# Editing a minibinder against a Legionella DUF4325 protein

The target is a DUF4325 domain-containing protein from Legionella, possibly just one domain of it.

Target sequence: MKTSFKIQLKDLVNSNSSRSNAAKAFELIIECLNKYQSIEINLADVNFTPSVADEVIGKLAETLGASQFKEKIIVSNFSDAQMSLMRHVIGRRMSKKQTCRL

Starting binder, 81 residues: SSEAEKKARRLAFQFLDEVEEAESVEEIKKLFKKYKKKVKKALKEGKVSKEDSSLVMALFRARKRNAIEYKKKEEAKRRRQ

Predicted starting complex, target first:
Amino acid sequence: MKTSFKIQLKDLVNSNSSRSNAAKAFELIIECLNKYQSIEINLADVNFTPSVADEVIGKLAETLGASQFKEKIIVSNFSDAQMSLMRHVIGRRMSKKQTCRL
Amino acid sequence: SSEAEKKARRLAFQFLDEVEEAESVEEIKKLFKKYKKKVKKALKEGKVSKEDSSLVMALFRARKRNAIEYKKKEEAKRRRQ
């Protein structure tokens, strides 16, 4: 349980994928955190729609909380637009919880 | 649907567990082939959906890649001494 695990998000979420694929990817990532200290989520070439960003990244931040999300989730190979989208979906979910801001 | 999703996840995490204990690159490759066949059989038998099988195969490939990379780094480290 001290290794990290690198996943390319495009491999979990196809270009024609539904919201159910994003929700399934979220669940798989959460289960992987029972085995690994951290997960690197690589955004290269993924169709990073608002739905995918919210269902995977937003939901991970909400579920783990800001401290554990920052510690356990590494997001890589993102554009400025993708970063802005991630900040938006995280901020929206975290403000609803009235916990900490990201 | 629900039972198919459970089957797919079981296959995914069985592979992860077995690769965790693998001692060599060759063993990891054999495990990958074994589980690829299991997923293909489950798909042909209608026990998992095409969508679920694609997700499981993506996880298999990611885990295989990471595990082989780790083993090769350990081998290169020993050679350098």

The site spans target helices, a strand and nearby loops, mixing hydrophobic residues such as Phe5 and Leu12 with charged ones such as Lys24, Glu27 and Lys35. The binder faces it with helices 1 and 3. Every structure and binding outcome here is computed, not measured.

Each variant edits the running best binder and is compared with it.

## Valine 39 to leucine, glutamate 51 to glutamine

Can you tell me whether these edits improve or worsen predicted binding?

Result: They improve it, and both carry forward. Glu51, on helix 3, hydrogen-bonds to target Ser20 and rests against Asn21; glutamine's neutral amide bonds to both and touches target Lys24. Position 39, on helix 2, has no lasting contact either way, though neither edit is tested alone.

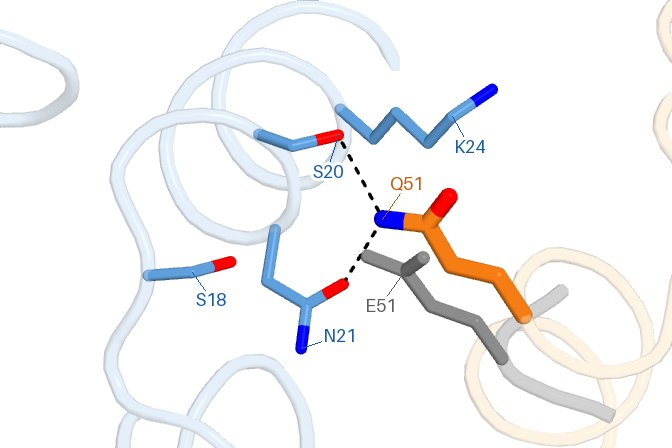
Glutamate 51 to glutamine near target Ser20, Asn21 and Lys24, with the old side chain gray, the new orange and the target blue. In every panel, a dashed line is a polar contact in that particular model; the text follows the consensus of the predictions, so the two can differ.

## Glutamine 51 to glutamate, alanine 58 to valine

Does this pair weaken the modelled interaction?

Result: Yes, greatly, leaving no reliable placement. Ala58, on helix 3, lies against target Asp11. Since the starting binder docks with Glu51, crowding by the branched valine is the likelier cause.

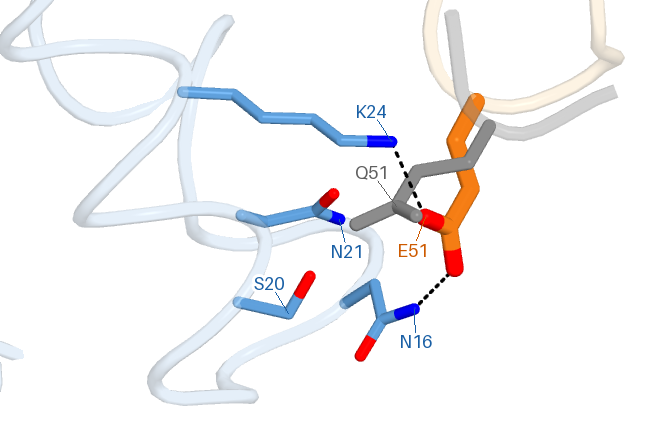
Glutamine 51 to glutamate near target Ser20, Asn21 and Lys24.

## Leucine 55 to isoleucine, glutamate 69 to lysine

How do these helix 3 edits look for predicted binding?

Result: Very poor, with no dependable docking. Leu55 nestles against target Leu12 and Lys24, while Glu69 has no stable partner. Isoleucine's branch near the backbone may fit badly, but the charge reversal could also contribute.

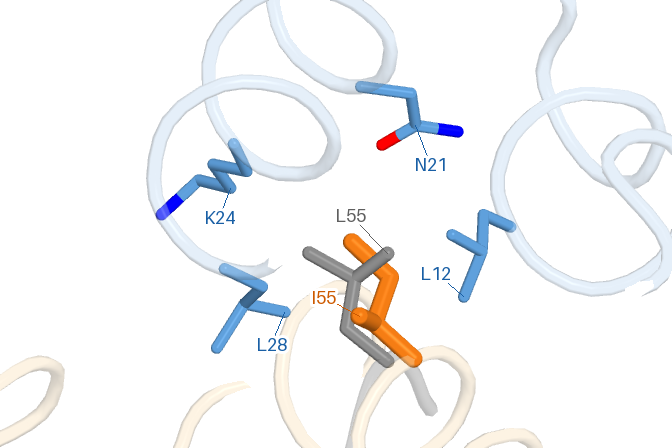
Leucine 55 to isoleucine near target Leu12, Lys24 and Leu28.

## Glutamine 51 to tryptophan, aspartate 52 to glycine

Do these edits push predicted affinity up or down?

Result: Down, and the binder's placement becomes uncertain. They remove the amide that bonds to target Ser20 and Asn21 and the acid that pairs with target Lys24. Either loss could matter.

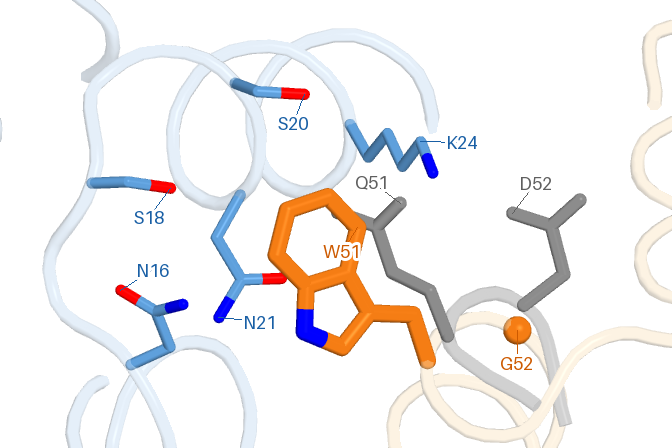
Glutamine 51 to tryptophan and aspartate 52 to glycine near target Ser20, Asn21 and Lys24.

## Leucine 55 to glutamate

Does this edit render the modelled binder less effective?

Result: Yes, far less, with no convincing bound arrangement. A carboxylate probably suits leucine's sheltered spot beside target Leu12 poorly, even with target Lys24 nearby.

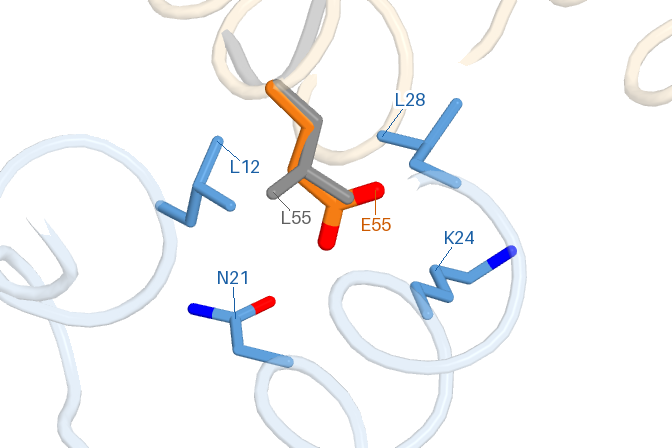
Leucine 55 to glutamate, laid onto the earlier design's pose, near target Leu12 and Lys24.

## Glutamate 20 to tyrosine

In which direction does this helix 1 edit push predicted binding?

Result: Downward. Both side chains lean on target Lys2, so the contacts offer no explanation. Losing an acid near a lysine may play a part.

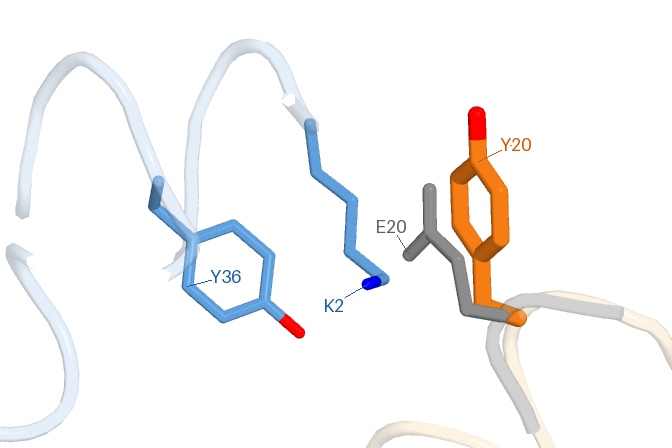
Glutamate 20 to tyrosine near target Lys2 and Tyr36.

## Glutamate 5 to aspartate, arginine 63 to tyrosine

Does this pair improve or worsen computed binding?

Result: It worsens it sharply, and no trustworthy complex emerges. Glu5, on helix 1, forms a salt bridge with target Lys24; Arg63, on helix 3, meets target Phe5 and hydrogen-bonds to Tyr36. The shorter acid may fall short, or the rigid ring may crowd the target's aromatics.

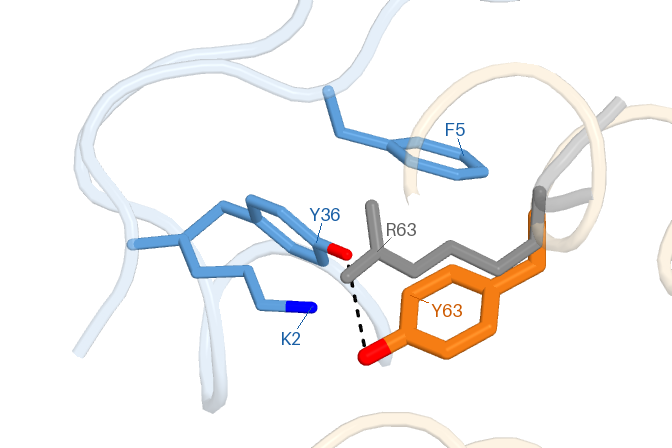
Arginine 63 to tyrosine near target Phe5 and Tyr36.

## Tyrosine 70 to arginine

Does this edit weaken the predicted interaction?

Result: No, it is essentially unaffected, and Tyr70 stays. Tyrosine makes no persistent contact and arginine only grazes target Thr3 and Ser4, suggesting a peripheral spot on helix 3.

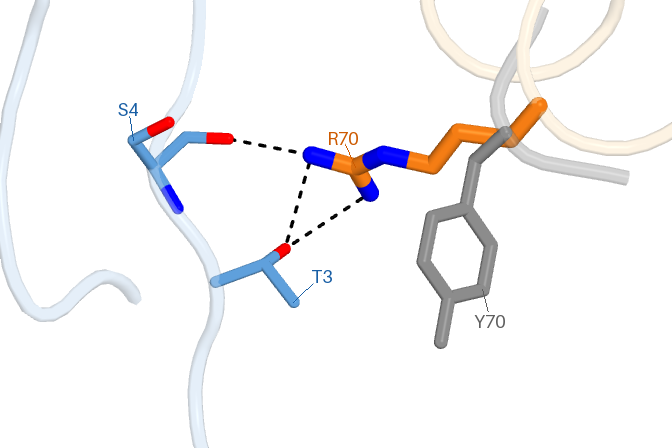
Tyrosine 70 to arginine near target Thr3 and Ser4.

## Glutamate 5 to arginine, leucine 55 to arginine

How do these two arginines look for modelled binding?

Result: Unremarkable; binding is about unchanged and neither is kept. Binder position 5 swaps its salt bridge from target Lys24 to Glu27. Arg55 gives up target Leu12, hydrogen-bonds to Asn21 and lies along Leu28 and the like-charged Lys24, while binder Asp52 loses its bridge to that lysine. Gains may offset losses, with arginine's long stem partly replacing leucine.

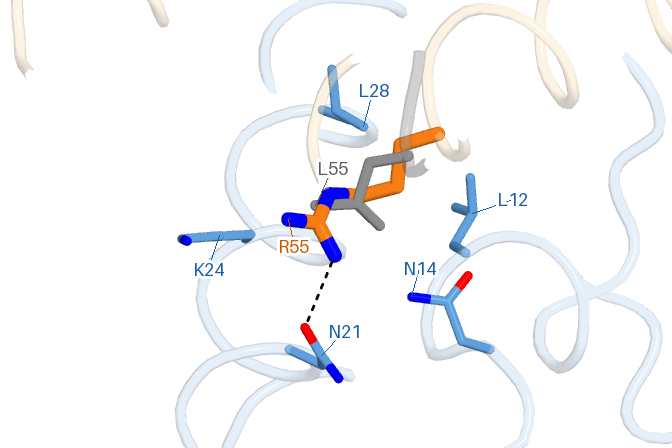
Leucine 55 to arginine near target Leu12, Asn21, Lys24 and Leu28.

## Glutamate 20 to aspartate, alanine 58 to glycine

Do these edits move predicted affinity up or down?

Result: Up, and both join the running best. Where Glu20 only leans on target Lys2, Asp20 forms a salt bridge with target Lys35 and a hydrogen bond to Tyr36. Gly58 merely brushes target Asp11 and Leu12, perhaps letting helix 3 settle closer: binder Ser54 now bonds to target Ser15, and binder Leu55 reaches target Ala25. Binder Asn66 loses a hydrogen bond to the backbone of target Lys6. The credit cannot be divided between the edits.

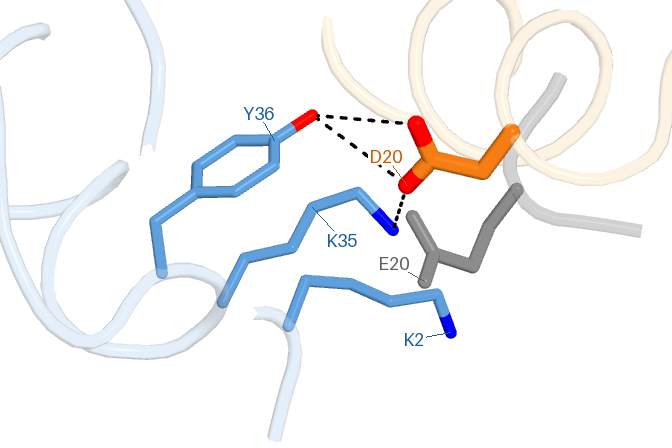
Glutamate 20 to aspartate near target Lys2, Lys35 and Tyr36.

## Arginine 63 to isoleucine, asparagine 66 to tryptophan

Does this pair make the binder less effective in the predictions?

Result: Yes, much less, with no settled position on the target. Both original residues lie against target Phe5, and Asn66 also against Lys6. Branched or bulky replacements may not fit beside this strand.

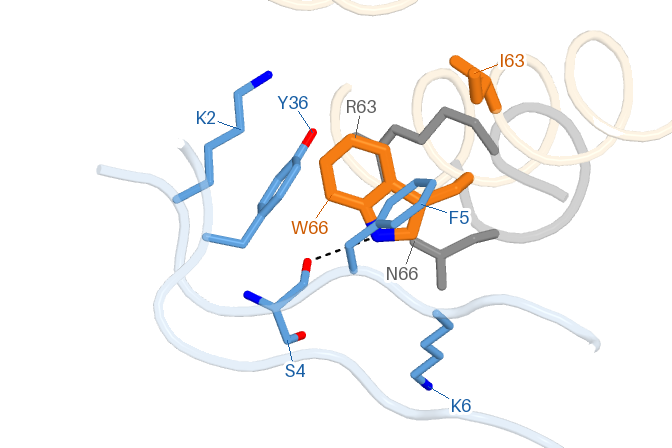
Arginine 63 to isoleucine and asparagine 66 to tryptophan near target Phe5, Lys6 and Tyr36.

## Arginine 63 to glycine

In which direction does this edit push computed binding?

Result: Strongly upward, and it carries forward. Arginine presses on target Phe5, whereas glycine scarcely meets it. Binder Leu16 takes over from Leu59 against that ring, binder Leu55 gains target Asn21, and binder Asn66 regains its bond to the target Lys6 backbone. Removing bulk seems to let the neighbours seat better, consistent with the poor variants carrying tyrosine or isoleucine here.

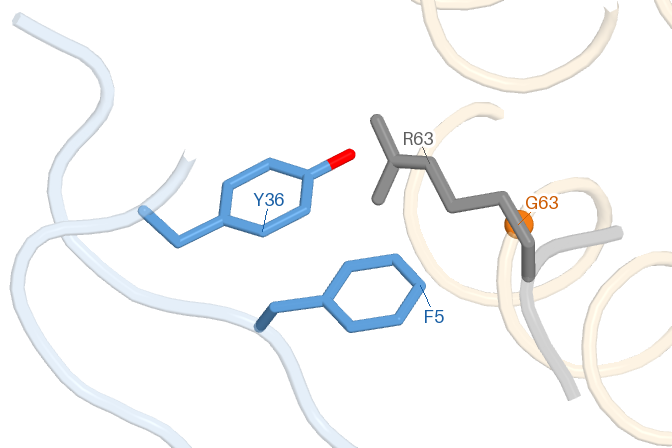
Arginine 63 to glycine near target Phe5 and Tyr36.

## Serine 54 to threonine

Can you tell me whether this edit improves or worsens predicted binding?

Result: Neither; it looks neutral, and serine stays. Both residues skim target Asp11 and Ser15, so the extra methyl apparently adds little.

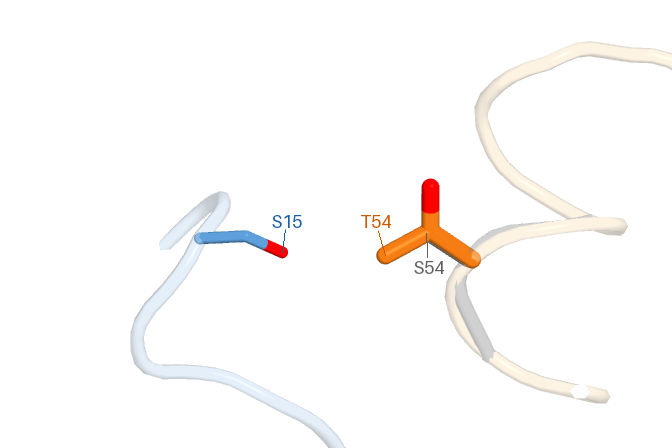
Serine 54 to threonine near target Ser15.

## Phenylalanine 13 to leucine, leucine 16 to methionine

Do these helix 1 edits weaken the modelled interaction?

Result: Yes, they weaken it. Binder position 13 keeps target Glu31 but loses Cys32, and position 16 keeps target Phe5 but loses Lys35. Contacts elsewhere shift both ways. The original pair probably covers this surface more fully.

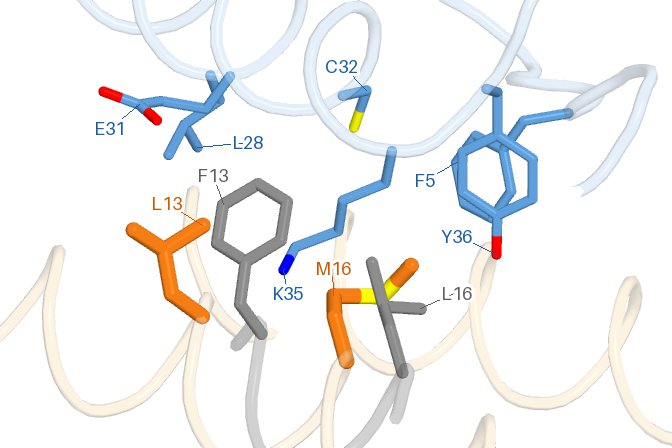
Phenylalanine 13 to leucine and leucine 16 to methionine near target Phe5, Glu31, Cys32 and Lys35.

## Glutamine 14 to threonine

How does this edit look for predicted binding?

Result: Unremarkable, so it is not adopted. Neither residue at this helix 1 position holds a target contact.

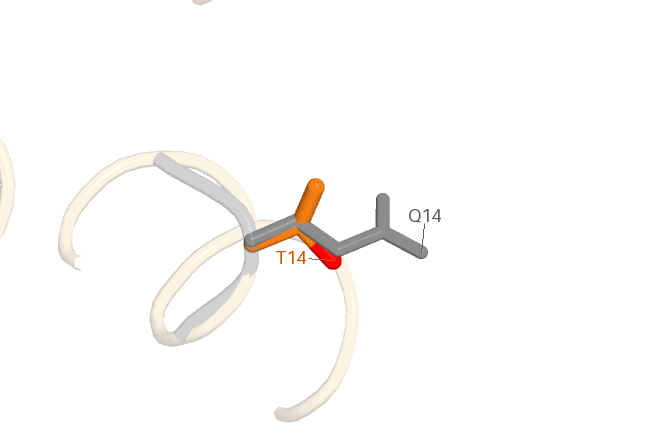
Glutamine 14 to threonine, with no target residue close enough to draw.

## Lysine 34 to glutamate

Does this charge reversal push expected affinity up or down?

Result: Neither direction, it seems, and lysine stays. This helix 2 position engages no target residue with either charge.

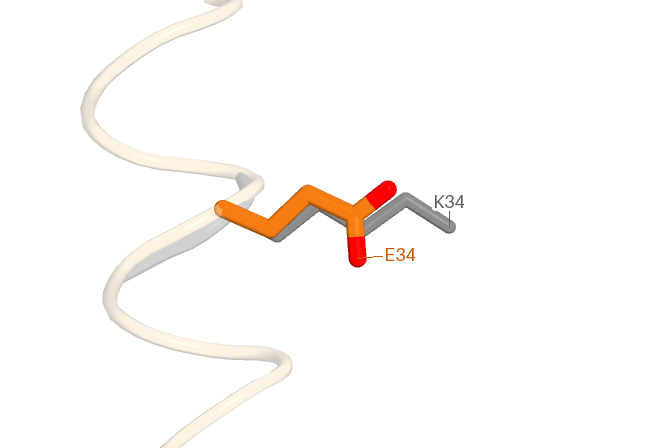
Lysine 34 to glutamate, with no target residue close enough to draw.

## The final design and what the target wants

The best design carries Asp20, Leu39, Gln51, Gly58 and Gly63. It is predicted to bind far better than the start, with a confidently modelled interface.

Final sequence: SSEAEKKARRLAFQFLDEVDEAESVEEIKKLFKKYKKKLKKALKEGKVSKQDSSLVMGLFRAGKRNAIEYKKKEEAKRRRQ

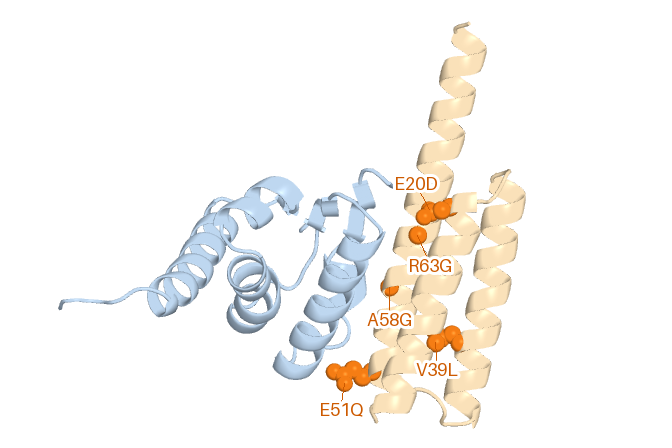
The final complex, with the target pale blue, the binder pale orange and side chains differing from the start as orange spheres.

The predictions favor a hydrophobic centre: binder Phe13 against target Glu31 and Cys32, Leu16 against target Phe5 and Lys35, and Leu55 among target Leu12, Ala25 and Leu28. They also favor minimal side chains on helix 3, most clearly glycine at binder position 63 and more tentatively at 58.

Around this centre, the favored design matches charges: binder Asp17 and Asp20 with target Lys35, Asp52 with target Lys24, Arg9 with target Glu27 and Glu31, Arg61 and Arg65 with target Asp11, and Glu69 with target Lys6. Most of these pairs are not tested singly. Binder amides at 51 and 66 supply hydrogen bonds to target Asn21 and the Lys6 backbone.

The predictions argue against glutamate at binder position 55 and tyrosine at 20. On evidence from paired edits, they also discourage branching at 55, 58 and 63, and large rings at 51, 63 and 66. The edits tried at 14, 34, 54 and 70 make little difference.